The starting design is a 119-residue nanobody against SKA complex subunit 1. An interface score from a structure prediction model underlies every effect described here, so structures and outcomes alike are computed, not measured.

Target: MRGRLTLAQINTTLQALHAAAASKYKILHQNPKSMPTAVCSLYHRFQEEETKETKGEIFVVEADLKEFTQLKMDKRFHTILNVLRHCQRVREVRGGRLVRYVLC

Starting nanobody: QVQLAETGGGLVQPGGARTLSCAASESLFSYGVIGWYRQAPGKPRELVAEINSNGRANYGDSLKGRFTISRDNAANTVNLQMNNLAPEDTALYYCNAWAMGRRRIEDYWGQGTQVTVSS

The predicted pose of the binder on its target:
Amino acid sequence: MRGRLTLAQINTTLQALHAAAASKYKILHQNPKSMPTAVCSLYHRFQEEETKETKGEIFVVEADLKEFTQLKMDKRFHTILNVLRHCQRVREVRGGRLVRYVLC
Amino acid sequence: QVQLAETGGGLVQPGGARTLSCAASESLFSYGVIGWYRQAPGKPRELVAEINSNGRANYGDSLKGRFTISRDNAANTVNLQMNNLAPEDTALYYCNAWAMGRRRIEDYWGQGTQVTVSS
């Protein structure tokens, strides 16, 4: 039985994706030599996750959502993600056992 | 349209304290990375502190725990508490926000507020 989805729930998830992207790309913009070790580890992970297919795109992975938001990666989240893909607000790029959510 | 507005600047004596406040639009406050930068005359602009929407804070190297950034969810403000101020802290202080727009990260700046530390 599918739970009821509202526009507010969909927008909240989209905006959480946007918030995670803002945090990720702010770190990528900074000089890694001036970062605390934990932040520097994030910086290097972000660089390693870049692929030819995502170059020039804004994307996040589930680990970014866990790091920078309070979203739960449950069935409702995945249902909302399907809606966002249908509406062309999110594209999925898969590779290396990783799903990248490209923001469109 | 005004997305960020700084308040709290002015003249302060050495050793003194001051709180700067950045009022942000609802969307920038809720989902952006908001921070404070400063620029002294003849020097490059430098990060003072930043805080994301879930409260993760990051501080510039030269501040050594004298400054604290925080969010006030009731007022939609990001506040910078500055303690033990010295003449070296004299600068124009800017609020900045990084936020995802439709397809790209967008960078917003306030007008700046002057802090002058002098006897």

Numbering runs sequentially along each chain, not by an antibody scheme. The nanobody sits along a target helix, with Tyr31 and Val33 of its CDR1 loop against the stretch from Gln15 to Ser23. Its Tyr37 and Glu50 hold the target's Lys26, while CDR2 meets the target's Glu67 and Phe68. CDR3 lies across the helix and reaches two strand residues, Ile58 and Leu103.

## Round 1: M100E

Problem: Does M100E in CDR3 improve binding, or is it a liability?

Solution: It's a predicted liability. Met100 packs against the target's His18, Ile58 and Leu103. Glu100 keeps only Ile58, picks up Tyr25, and the pose shifts. A charge probably suits this largely greasy patch poorly.

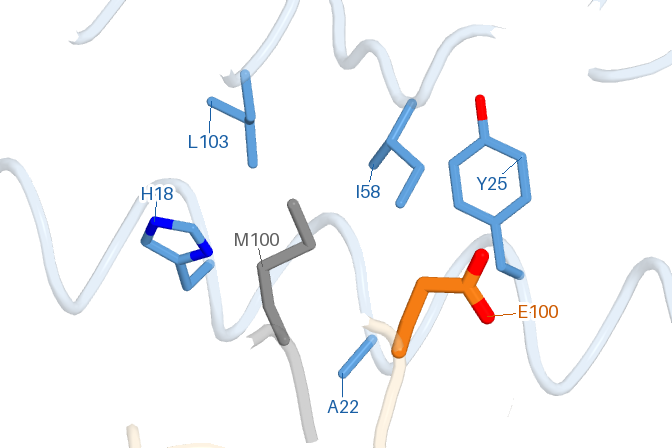
M100E near the target's His18, Ile58 and Leu103, with the old side chain gray, the new one orange and target residues blue. Throughout, dashed lines are the polar contacts of just the one model drawn; some don't hold up in repeat predictions, and the text doesn't count them.

## Round 2: M100E and E106P

Problem: Suppose someone swapped in M100E and E106P together. Would that be an upgrade?

Solution: No, a large predicted downgrade, with no reliable pose. The binder's Glu106 has no stable target contact to lose, so proline may instead distort CDR3, compounding the harm from Glu100.

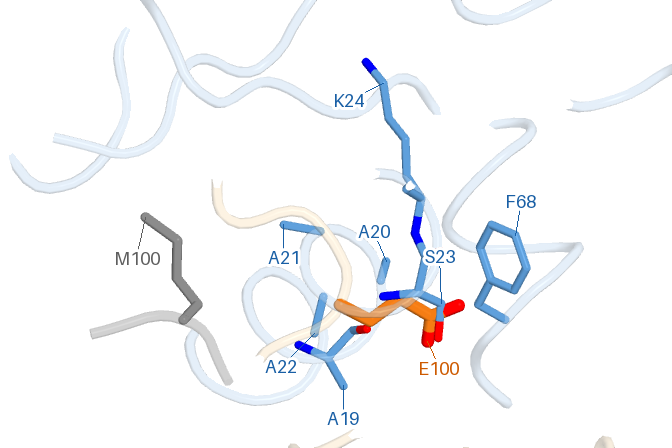
M100E, with the variant laid onto the earlier pose, near the target's Ala19 to Lys24 and Phe68.

## Round 3: Y31L and N54R

Problem: If built, would a Y31L and N54R variant beat the current lead, still the starting design?

Solution: Probably not; it is predicted to fall far short. Leu31 loses tyrosine's hydrogen bond to the target's Gln15 and its packing on Ala19. In CDR2, Arg54 trades a hydrogen bond to the target's Phe68 backbone for contact with Ala19 and Thr69. Either swap could be responsible.

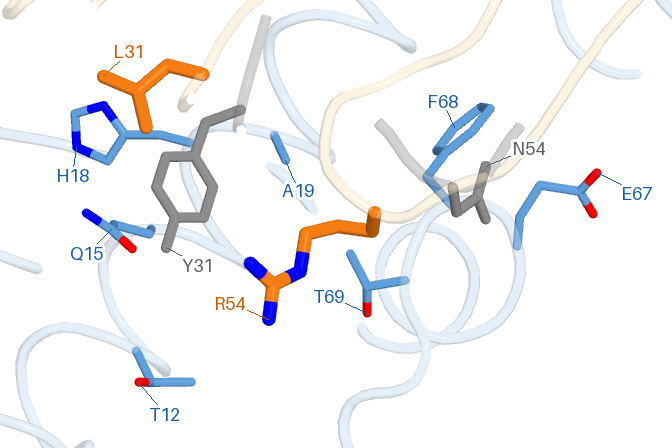
N54R and Y31L near the target's Gln15, Ala19, Phe68 and Thr69.

## Round 4: G101A

Problem: How does G101A stack up against the current lead?

Solution: Roughly level, the model predicts. Gly101 in CDR3 only grazes the target's His18, and alanine makes no lasting contact, so little seems at stake.

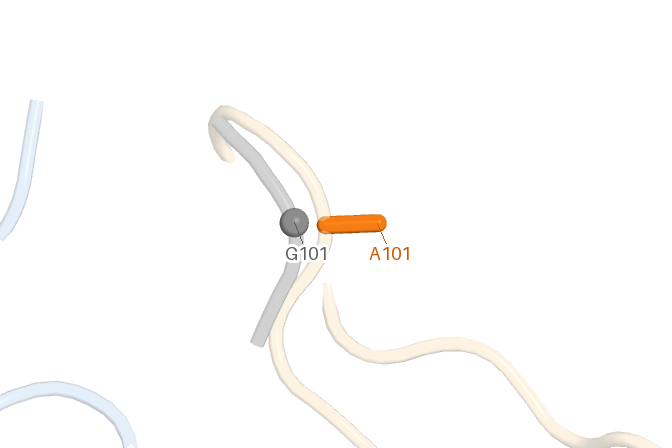
G101A, with no target residue close enough to draw.

## Round 5: Y31F and R104E

Problem: Is a Y31F and R104E variant a tighter or looser binder?

Solution: Looser, by prediction. Without the hydroxyl, Phe31 cannot hydrogen-bond to the target's Gln15, and it packs on His18 instead of Ala19. Binder position 104 just brushes the target's Ile58 either way, but its charge reversal may also matter.

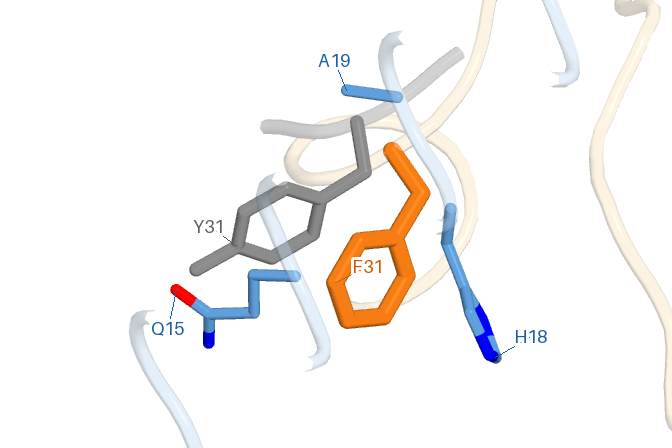
Y31F beside the target's Gln15, His18 and Ala19.

## Round 6: W98T

Problem: Does W98T in CDR3 help binding or hinder it?

Solution: It improves predicted binding and becomes the current lead. Trp98 covers the target's Tyr25, Lys26 and His29, whereas Thr98 touches only Lys26. Elsewhere, the binder's Ile105 reaches the target's Ile58, and its Asn54 switches its hydrogen bond from the target's Phe68 to Gln70. Removing bulk may let the loops settle better.

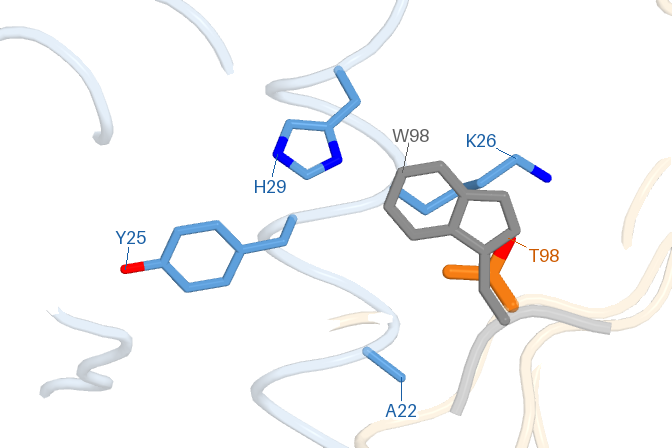
W98T beside the target's Tyr25, Lys26 and His29.

## Round 7: Y31T and M100Y

Problem: Would swapping in Y31T and M100Y be an upgrade?

Solution: Yes, a predicted upgrade, and both join Thr98 in the current lead. Thr31 gives up the hydrogen bond to the target's Gln15 but packs against Gln15, His18 and Ala19. Tyr100 keeps methionine's three partners, perhaps covering them better with its flat ring. Neither swap can claim the credit alone.

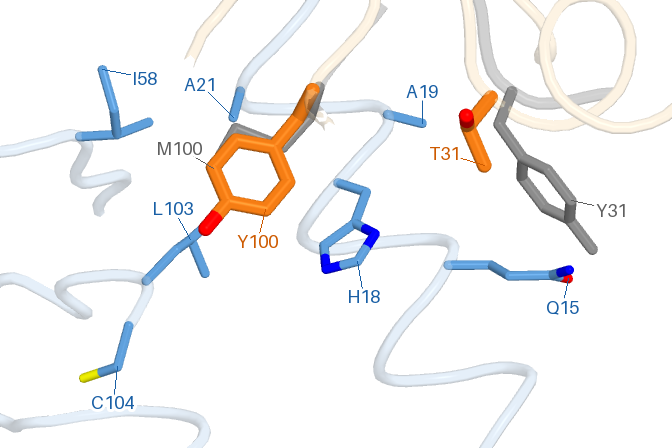
M100Y and Y31T near the target's Gln15, His18, Ala19, Ile58 and Leu103.

## Round 8: R56K and Y100Q

Problem: Would a variant with R56K and Y100Q beat the current lead?

Solution: Probably not; it trails far behind in the prediction. Lys56 in CDR2 preserves the salt bridge to the target's Glu67 but loses packing on Phe68. Polar Gln100 loses the target's Leu103, and the binder's Tyr37 lets go of Lys26. Both swaps shed hydrophobic contact, a plausible cause.

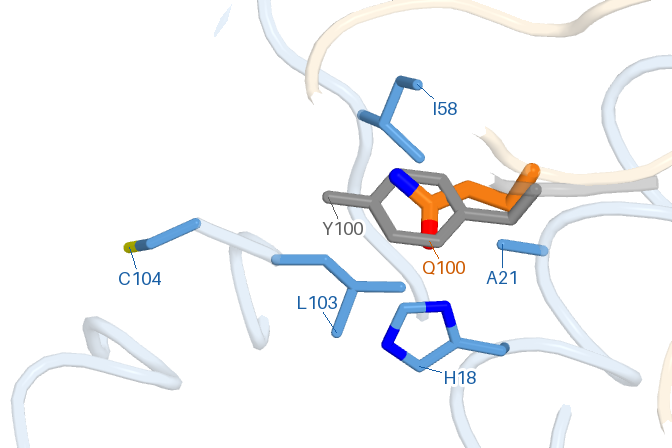
Y100Q near the target's His18, Ile58 and Leu103.

## Round 9: Y100F

Problem: How does Y100F compare with the current lead?

Solution: Predicted binding is about level, so Tyr100 stays. Phenylalanine packs against the same target residues, His18, Ile58 and Leu103, suggesting that the ring matters and the hydroxyl is dispensable.

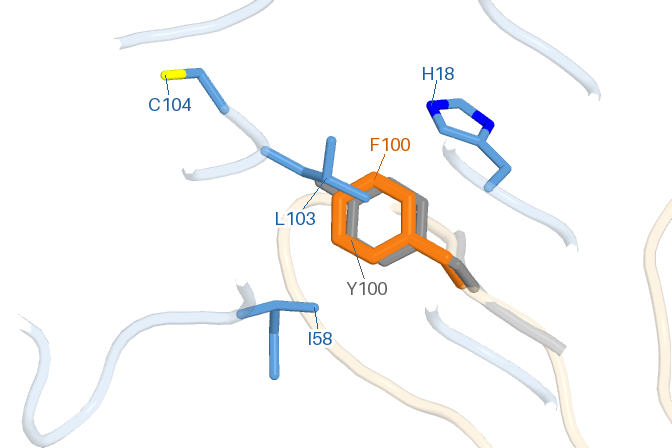
Y100F against the target's His18, Ile58 and Leu103.

## Round 10: N58G and Y100L

Problem: Do N58G and Y100L make a tighter or looser binder?

Solution: Looser, the model says. Leu100 keeps tyrosine's partners, but neighboring contacts go: binder Arg103 with target Cys104, and binder Ile105 with target Ala21. Gly58 loses only a faint touch on the target's Val39, though it could make CDR2 floppier, so leucine may not be solely responsible.

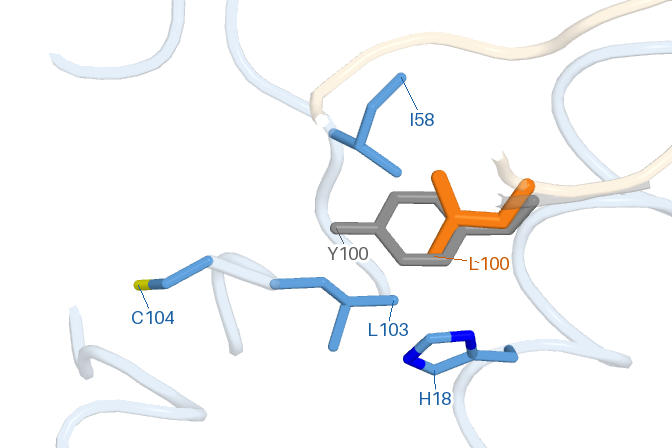
Y100L against the target's His18, Ile58 and Leu103.

## Round 11: Y100V

Problem: Is Y100V an improvement or a liability?

Solution: A predicted liability. Val100 keeps the target's Ile58 but contacts Ala21 and Ala22 instead of His18 and Leu103. Valine is hydrophobic, yet apparently too short to span the patch.

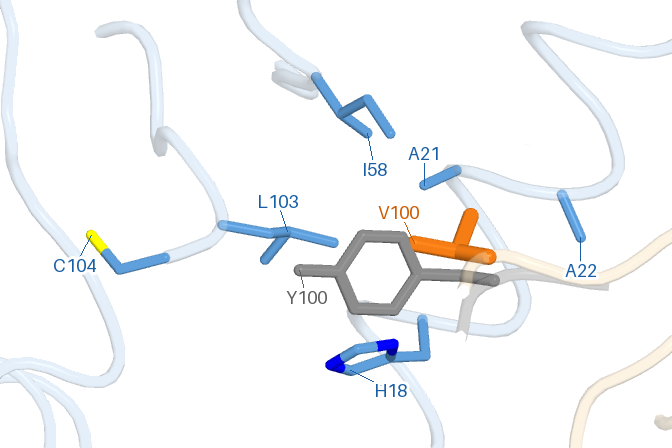
Y100V near the target's His18, Ala21, Ala22, Ile58 and Leu103.

## Round 12: Y100W and R103K

Problem: Suppose Y100W and R103K went in together. Would that be an upgrade?

Solution: No, more of a wash in the model, and neither is kept. Trp100 retains the patch, adding a hydrogen bond to the target's His18 and packing on Cys104. The binder's Lys103 hardly reaches Cys104, where arginine rested. A gain and a loss may cancel.

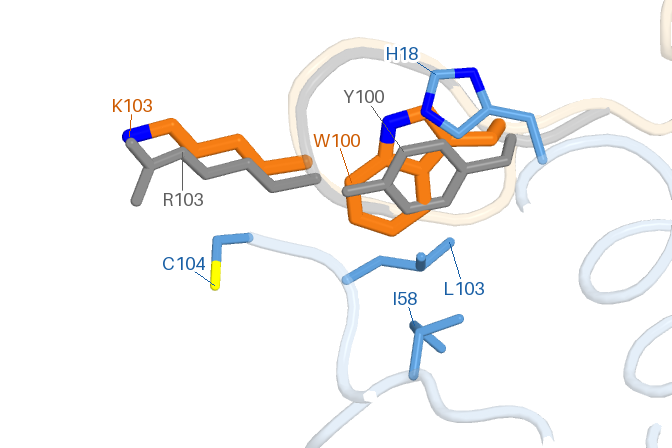
Y100W and R103K near the target's His18, Ile58, Leu103 and Cys104.

## Round 13: Y59W and I105Y

Problem: Would a Y59W and I105Y variant outdo the current lead?

Solution: Probably not; it is expected to fall far short. Binder position 59 makes no consistent contact either way. Ile105 nestles among the target's Ala21, Tyr25, His29 and Ile58, while Tyr105 keeps only His29. A poorly fitting ring is the likelier explanation, though it is never tried alone.

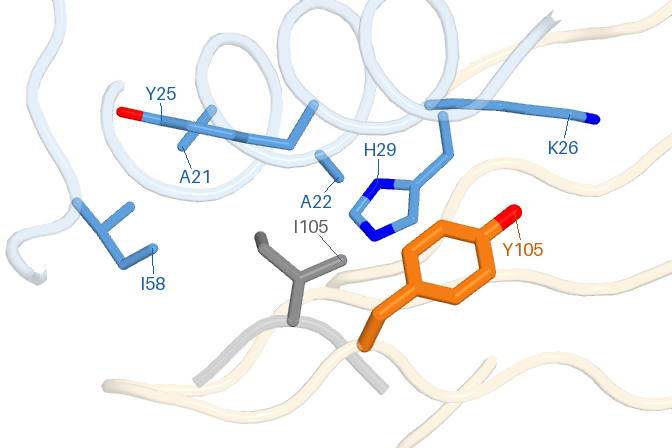
I105Y near the target's Ala21, Tyr25, His29 and Ile58.

## Round 14: T31F and T98Q

Problem: Where do T31F and T98Q leave the design against the current lead?

Solution: Far behind it in predicted binding. Phe31 holds the target's His18 but loses Gln15 and Ala19. Gln98 still touches the target's Lys26, without the hydrogen bond that Thr98 makes in the current lead. The compact threonines may fit the helix better, but the two effects cannot be separated.

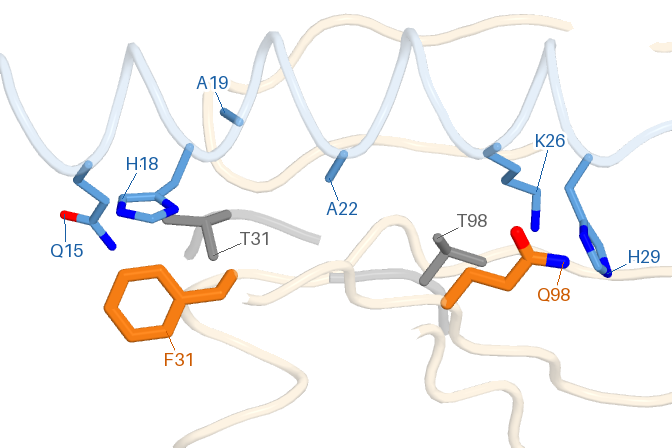
T31F and T98Q along the target's Gln15, His18, Ala19 and Lys26.

## Round 15: N52S

Problem: Does N52S in CDR2 bind more tightly or more loosely?

Solution: Neither; predicted affinity about matches the current lead, which stays. Ser52 drops asparagine's hydrogen bonds to the target's Ser23 and Phe68 backbone. The binder's Asn54 leaves Gln70 to bond with that backbone, perhaps compensating.

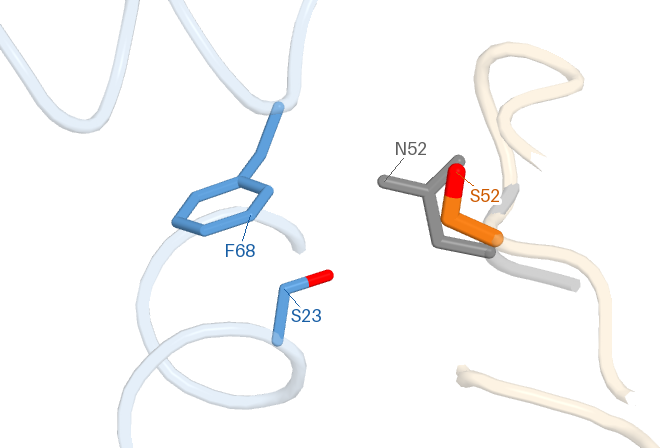
N52S beside the target's Ser23 and Phe68.

## Round 16: N52I and S53V

Problem: Do N52I and S53V improve binding, or are they a liability?

Solution: They improve predicted binding, and both are kept. Ile52 replaces asparagine's hydrogen bonds with packing on the target's Phe68. Val53 settles against the target's Ala19 and Thr69, where serine only skimmed Ala19. The binder's Asn54 and Arg56 also gain hydrogen bonds to the target's Glu67 backbone. Burying more nonpolar surface plausibly helps, though the credit belongs to the pair.

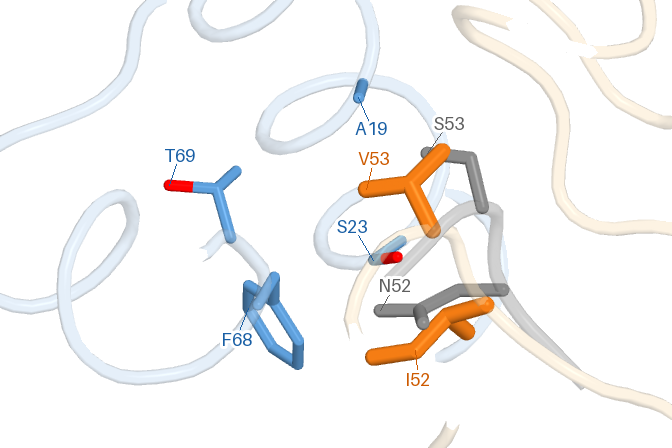
N52I and S53V near the target's Ala19, Ser23, Phe68 and Thr69.

## What the target wants

The best design carries Y31T, N52I, S53V, W98T and M100Y. It has a confidently modelled interface and is predicted to bind far better than the start.

Final nanobody: QVQLAETGGGLVQPGGARTLSCAASESLFSTGVIGWYRQAPGKPRELVAEIIVNGRANYGDSLKGRFTISRDNAANTVNLQMNNLAPEDTALYYCNATAYGRRRIEDYWGQGTQVTVSS

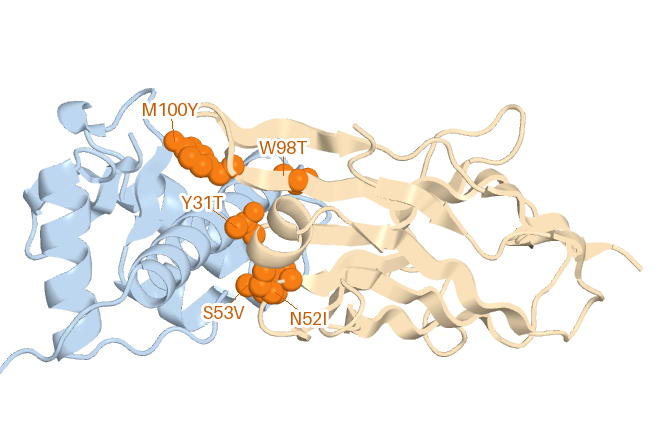
The final complex, target pale blue and binder pale orange, with side chains that differ from the start as orange spheres.

The predictions favor an aromatic ring at binder position 100, spanning the target's His18, Ile58 and Leu103. Along the helix, they favor compact threonine at binder position 98 and, less certainly, at 31, with isoleucine at 105. In CDR2, they favor the branched hydrophobic pair Ile52 and Val53 against the target's Phe68, Ala19 and Thr69.

Polar contacts frame this packing. The binder's Tyr37, Glu50, Asn96 and Thr98 surround the target's Lys26, while its Asn54 and Arg56 hold the target's Glu67. Several of these are never varied, so their importance is inferred from the structure.

The clearest things to avoid are a negative charge or a short side chain at binder position 100, and tryptophan at 98. Paired swaps also cast doubt on glutamine at 98 or 100, phenylalanine at 31, tyrosine at 105 and proline at 106.